Designing a minibinder against quinol monooxygenase YgiN

A helix-borne tyrosine, offering both an aromatic face and a hydroxyl group, marks this site on quinol monooxygenase YgiN from Pseudonocardiaceae. The site also includes a phenylalanine, arginines and a proline-bearing loop that leads into a strand.

Target sequence: MILTITELLVVPGAEAEFLIAVDKALPELLGAAGCHSARLVRCTSAPERFVLLSEWATLESHTEDFYRSEAFLRWRDAVSEHLCEPPRVEHAEDLTGLITR

Starting minibinder sequence: MTKEEMLEIAKKYGKKDEELFEAMVKIAGPGGKDWYKKHIKEIKSLLSEVAEAMKEGPDSPKNKEIIKEYKRKLYEGFMFTEDEIEELAAVVLN

A model of the two together, with the target as the first chain:
């Protein structure tokens, strides 16, 4: 299980439009093979900073299969419309199962 | 950020940098002009490594792993697709 951490820095004042765009595009992400979940959060001290947390069966389901899909292109275009910079993406192992029972 | 603003900034860094700015705006949208300006030399350096490895022989076993790692860095750091990385690397070579 891989957790993908996507930082999204929104143009100040465009947060509502960004949320509408992400909400419409979420099916592209959630419908991707190997995507198990997606959760969008906002930094409480910096309202223009958002983080998308998505779960993937494998790293390759994101970096190979989704990345090469037309769904990814529609997702990227929707997400990028209101950003100050390209998203920053990191992949991590979810260790919660090892530390909780 | 407008295309004209990107082109004006790219003129500071040369014609190849102008082409890279144009290509990056096409991929990531106009919203990150200051970010592109800040990172253009880092992006260009990474793309040059990919381009050199591809030039030495696309099927070289030694170079396949190097190319894969640099492409992954560009994807994870800047969200370029594999096709976009190859397109941008060609700009750097020429």
């Amino acid at each position: 299980m891989i957790l993908t951490i996507t930082e999204l820095l929104v143009v100040p004042g465009a947060e509502a439009e960004f949320l509408i765009a992400v909400d419409k595009a979420l099916p592209e992400l959630l419908g991707a093979a190997g995507c198990h979940s997606a959760r969008l959060v906002r930094c409480t001290s910096a309202p223009e900073r958002f983080v998308l947390l998505s779960e993937w069966a494998t790293l390759e389901s994101h970096t190979e299969d989704f990345y090469r899909s037309e769904a990814f292109l529609r997702w990227r275009d929707a997400v990028s419309e209101h950003l100050c910079e390209p998203p920053r993406v990191e992949h991590a192992e979810d260790l919660t199962g090892l530390i909780t029972r | 950020m407008t295309k004209e603003e990107m082109l004006e900034i790219a003129k500071k860094y040369g014609k190849k940098d102008e082409e890279l700015f144009e290509a990056m705006v096409k991929i990531a949208g106009p919203g990150g002009k200051d970010w592109y300006k800040k990172h253009i030399k880092e992006i260009k350096s990474l793309l040059s490594e990919v381009a050199e490895a591809m030039k030495e022989g696309p099927d070289s076993p030694k170079n396949k792993e190097i190319i894969k790692e640099y492409k992954r860095k560009l994807y994870e750091g800047f969200m370029f697709t594999e096709d976009e990385i190859e397109e941008l690397a060609a700009v750097v070579l020429n």

All structures and outcomes here are inferred from computational predictions rather than measured.

The first step swaps Y75→F in the binder's fourth helix. What does removing the hydroxyl do?

Result: The swap is predicted to be harmless, without improving on the start. The ring still rests against target Y67 and F72 but loses its hydrogen bond and packing with target H62. A new backbone bond between binder G32 and target L83 may compensate.

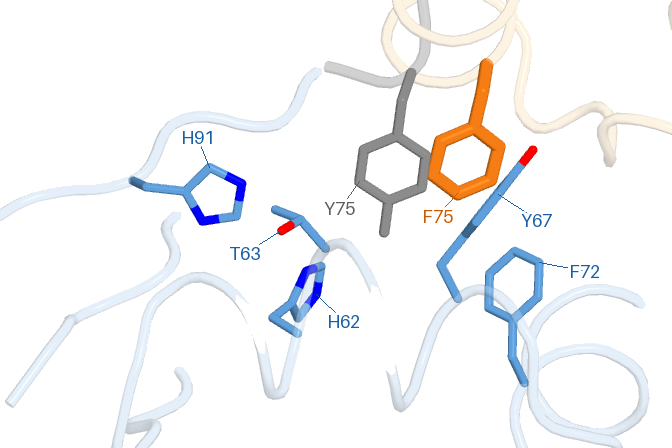
Binder Y75→F near target H62, Y67 and F72, with the old side chain gray, the new one orange and target residues blue. In every panel, a dashed line is a polar contact in that particular model; the discussion ignores those that don't recur across predictions.

How does the binder fare with M79→I in a loop and E82→G in its fifth helix?

Result: The pair is predicted to be harmful. Binder M79 originally lies against target F72, P87 and V89, while binder E82 bonds to target Y67 through its backbone and forms a salt bridge with target R68. The variant cannot be placed reliably, and either swap could be responsible.

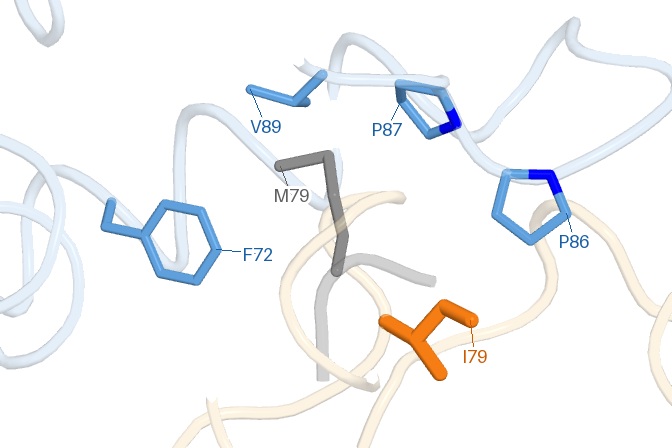
Binder M79→I with target F72, P86, P87 and V89.

What happens when E76→Q removes a charge from the binder's fourth helix?

Result: This is predicted to be harmless, and the start stays in place. Binder E76 pairs backbones with target V89 and leans on target H91, which glutamine only grazes. The binder shifts, and new contacts, such as its F78 against target F72, may offset the losses.

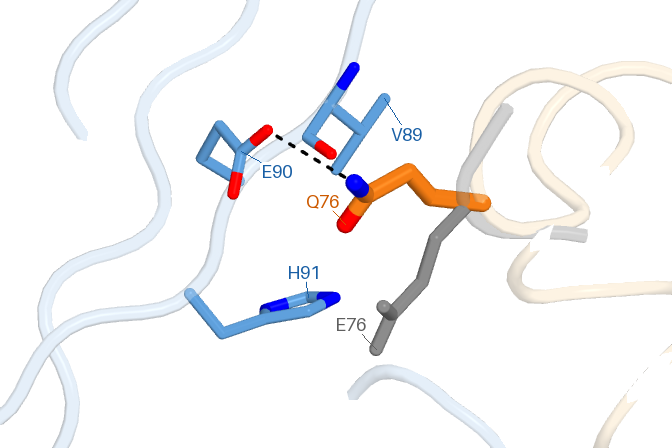
Binder E76→Q with target V89, E90 and H91.

What does the larger side chain of I27→Y do in the binder's second helix?

Result: Predicted to be harmless but no better, it is not kept. Isoleucine scarcely reaches target R76, and the tyrosine's backbone hydrogen bond to that residue brings no evident gain.

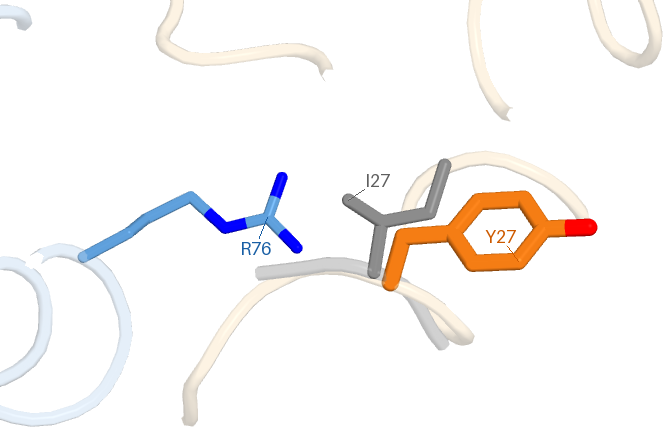
Binder I27→Y beside target R76, with the old binder laid onto the new pose.

E84→D shortens an acid in the binder's fifth helix. What follows?

Result: The shorter acid is predicted to be harmful. Binder E84 forms a salt bridge with target R76, and with aspartate no dependable pose emerges. Since the charge is unchanged, reach is probably what matters.

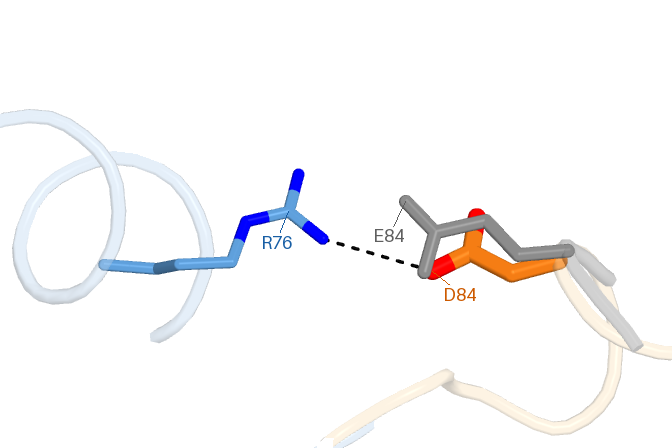
Binder E84→D beside target R76.

What comes of W35→H with Y36→L in the binder's third helix?

Result: Together they are predicted to be harmful. The tryptophan covers target E85 and P86, and the tyrosine also meets that proline. The variant's placement is uncertain, perhaps because it covers this loop less well, but neither swap can be singled out.

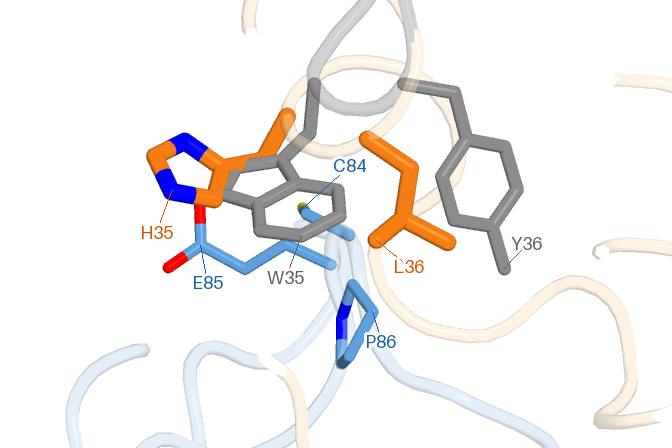
Binder W35→H and Y36→L near target C84, E85 and P86, with the variant laid onto the earlier design's pose.

How do two binder loop swaps, G32→M and T81→G, work out?

Result: They are predicted to be very helpful, and the variant becomes the best design so far. Where glycine only skims the target, binder M32 lies along target S80 and L83 through P86. Binder G81 gives up threonine's backbone bond to target Y67 and its packing against target Y67 and F72. Elsewhere, the backbone of binder A28 bonds to target S80. Methionine may bury more surface while glycine lets its loop settle, though the credit belongs to the pair.

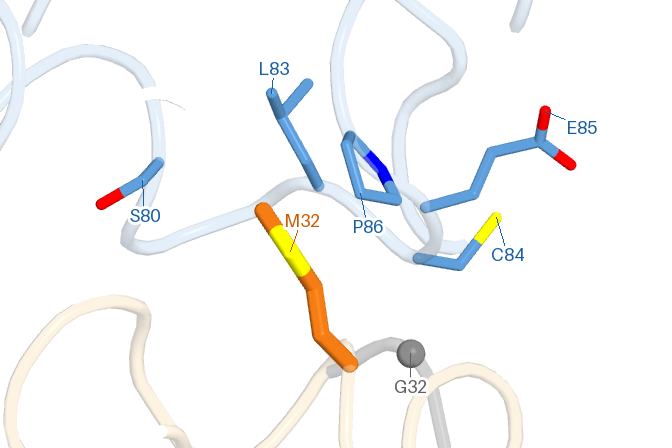
Binder G32→M with target S80, L83, C84, E85 and P86.

On this new background, what is the effect of binder E76→G?

Result: Removing the side chain is predicted to be harmful. Glutamate here touches and hydrogen-bonds to target H91, whereas glycine makes only glancing contacts, and binder Y75 loses hold of target H62. Glycine may also loosen the helix.

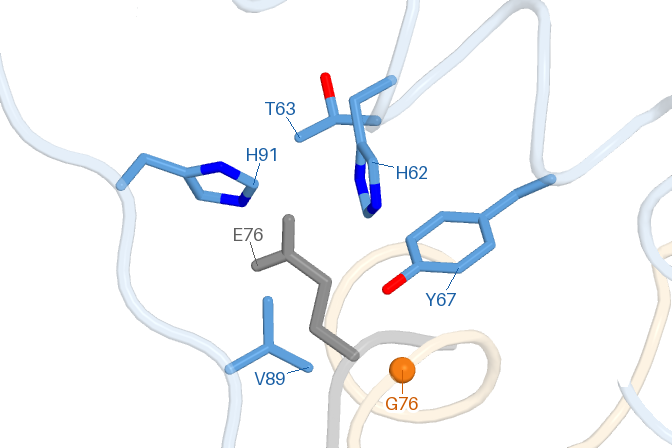
Binder E76→G with target H62, Y67, V89 and H91.

What do G31→K and G81→P do in the binder's loops?

Result: This step is predicted to be harmful. Unlike the glycine it replaces, lysine presses against target V11 and hydrogen-bonds to target H82 and the backbone of target E81. However, proline finds no lasting partner, and bonds from binder A28 to target S80 and from binder Y75 to target H62 disappear. The new contacts apparently fail to repay the rearrangement.

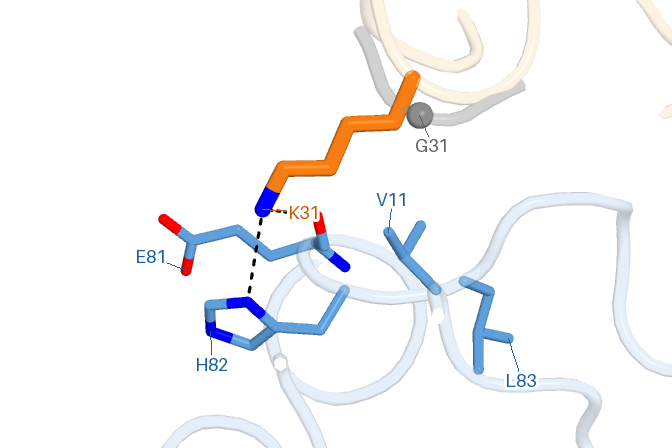
Binder G31→K with target V11, E81, H82 and L83.

E82→L puts a nonpolar side chain in the binder's fifth helix. How does it fare?

Result: Leucine is predicted to be harmful. It still touches target R68 but lacks glutamate's salt bridge to it and contact with target Y67, which suggests that this arginine is better met by an opposite charge.

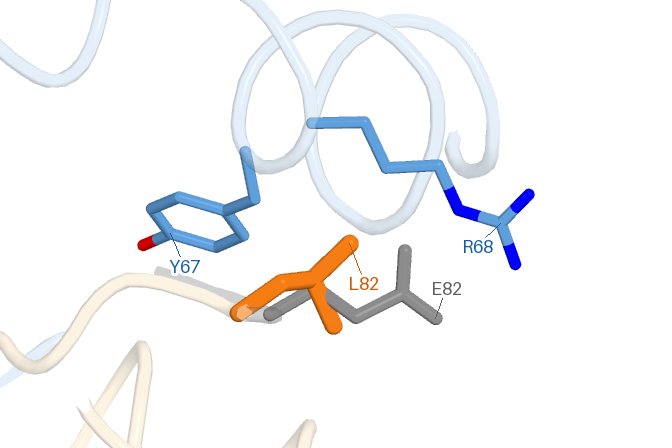
Binder E82→L with target Y67 and R68.

What about binder E76→L combined with G81→W?

Result: The combination is predicted to be harmful. Tryptophan gains packing against target R68 and L73, but leucine loses the bond to target H91, and binder K68 loses a salt bridge with target E64. Either lost polarity or added loop bulk could be the cause.

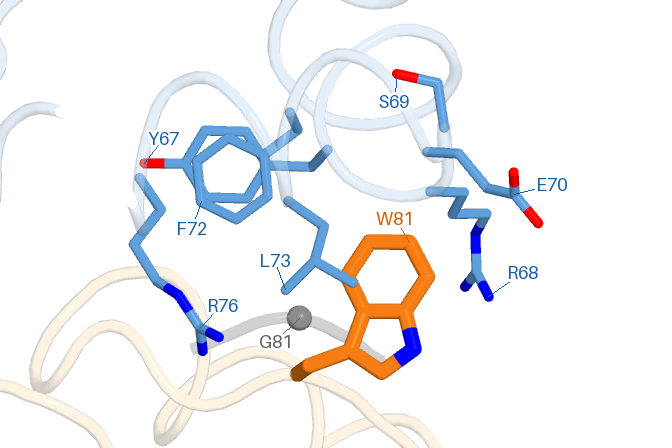
Binder G81→W with target Y67, R68, F72, L73 and R76.

How does the binder respond to W35→K together with Y75→F?

Result: These swaps are predicted to be very harmful. Lysine keeps tryptophan's contacts with target E85 and P86 and bonds to the backbone of target L83, yet binder M32 lets go of target L83 and E85. Phenylalanine drops the hydrogen bonds to target H62 and the contact with target T63. Since Y75→F alone is harmless in the starting design, suspicion falls on lysine, but the backgrounds differ.

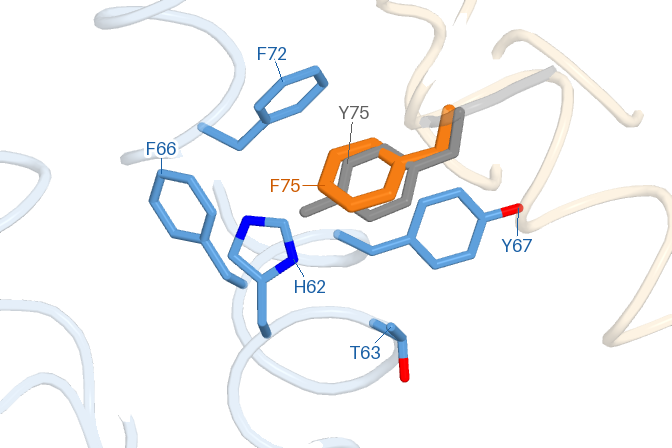
Binder Y75→F with target H62, T63, Y67 and F72.

R72→L removes a charge from the binder's fourth helix. What is the outcome?

Result: The swap is predicted to be helpful and is carried forward. Both side chains sit against target T63, where a compact, nonpolar leucine may be easier to bury. Farther off, binder K38 gains a salt bridge with target E85, and binder M32 trades target L83 and E85 for target R76, so the benefit may be partly indirect.

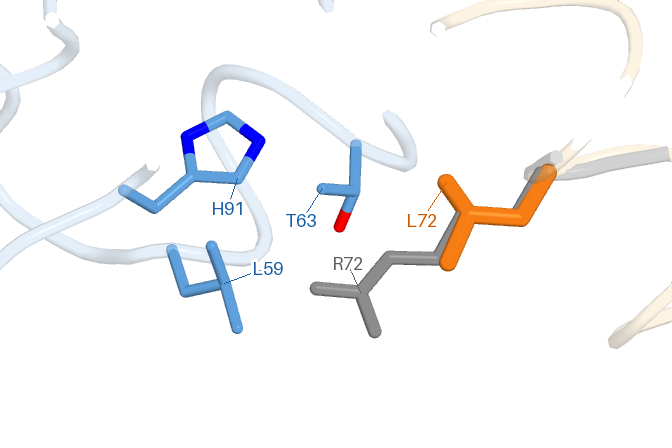
Binder R72→L with target L59, T63 and H91.

What does an aromatic ring do when binder E76→Y introduces one?

Result: Tyrosine is predicted to be harmful. The bond to target H91 vanishes, the ring merely brushes target T63, and the binder shifts, separating its K38 from target E85. Taken together, the variants suggest that this position suits a medium-sized polar side chain.

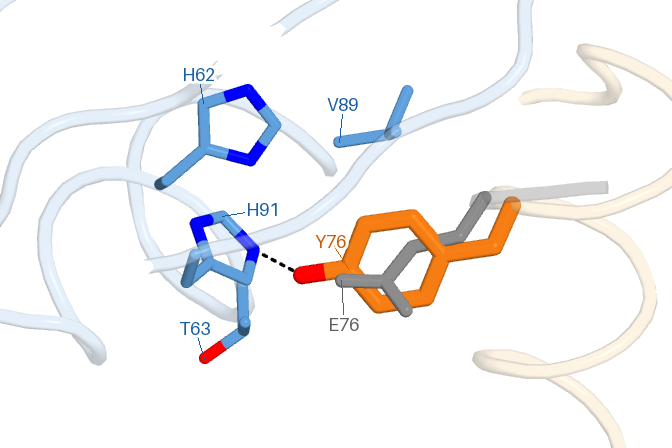
Binder E76→Y with target H62, T63, V89 and H91.

In the binder's third helix, what follows from W35→I?

Result: Isoleucine is predicted to be helpful and joins the best design so far. It keeps tryptophan's contacts with target E85 and P86 while exchanging target S80 and P87 for L83 and C84. Binder L72 and E76 now meet target Y67, although binder Y75 loses its bonds to target H62. A smaller hydrophobic side chain may let the binder sit more snugly.

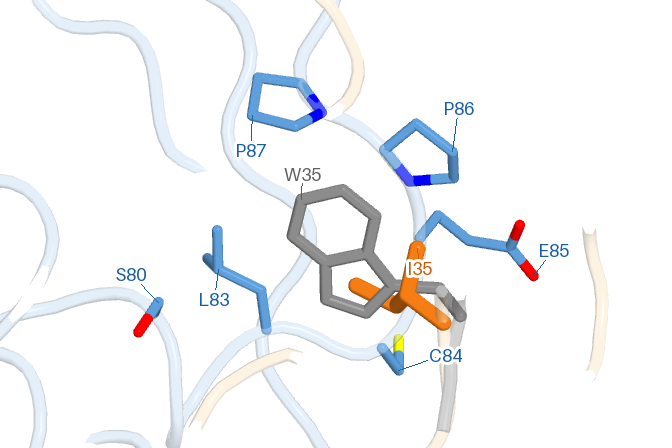
Binder W35→I with target S80 and L83 through P87.

What does E87→V do in the binder's fifth helix?

Result: Valine is predicted to be helpful and is kept. Neither residue has a persistent contact with the target, so the contacts do not explain the gain.

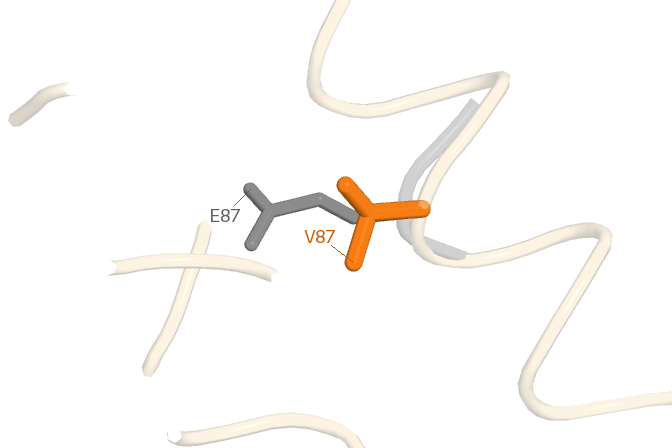
Binder E87→V, with no target residue close enough to be drawn.

Binder I35→V trims one carbon from the side chain. What changes?

Result: The trim is predicted to be harmless, but with no gain isoleucine stays. Valine retains contact with target C84, E85 and P86, so the lost contact with target L83 seems dispensable.

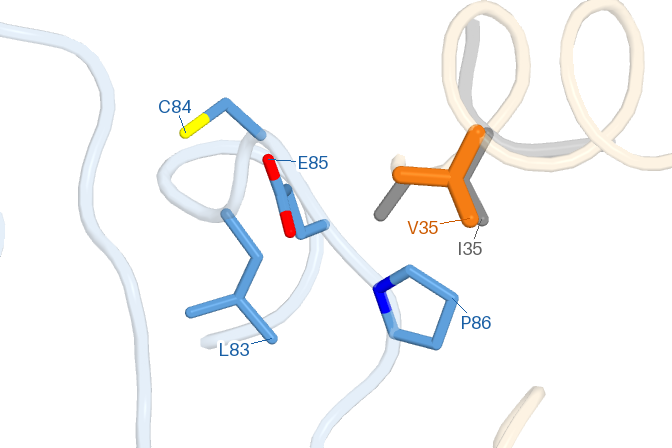
Binder I35→V with target L83, C84, E85 and P86.

The best design overall carries G32→M, W35→I, R72→L, T81→G and E87→V. It is predicted to be far better than the start, with a confidently modelled interface.

Final sequence: MTKEEMLEIAKKYGKKDEELFEAMVKIAGPGMKDIYKKHIKEIKSLLSEVAEAMKEGPDSPKNKEIIKEYKLKLYEGFMFGEDEIEVLAAVVLN

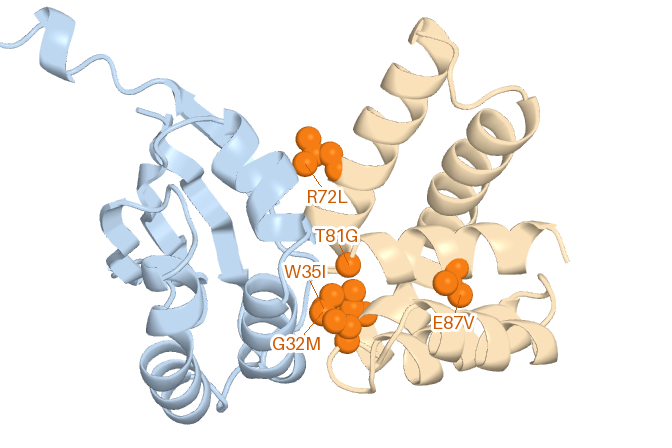
The whole final complex, with the target pale blue, the binder pale orange and side chains that differ from the start as orange spheres.

The predictions favor nonpolar packing supported by well-placed charges. Binder position 35 suits isoleucine or valine against the target loop around P86. Binder M79 covers target F72, R76 and P87, while leucine at binder 72 and an aromatic ring at binder 75 meet target Y67. Methionine at binder 32, against target S80, is favored together with glycine at binder 81, and valine at binder 87 helps for unclear reasons.

Glutamates at binder 82 and 84 pair with target R68 and R76, respectively, binder K38 pairs with target E85, and binder E76 hydrogen-bonds to target H91. On the binder, the predictions argue against shortening the acid at 84, making 82 nonpolar, or putting glycine or tyrosine at 76. Lysine or histidine at 35, isoleucine at 79, and proline or tryptophan at 81 also warrant caution, although each appears only alongside another swap.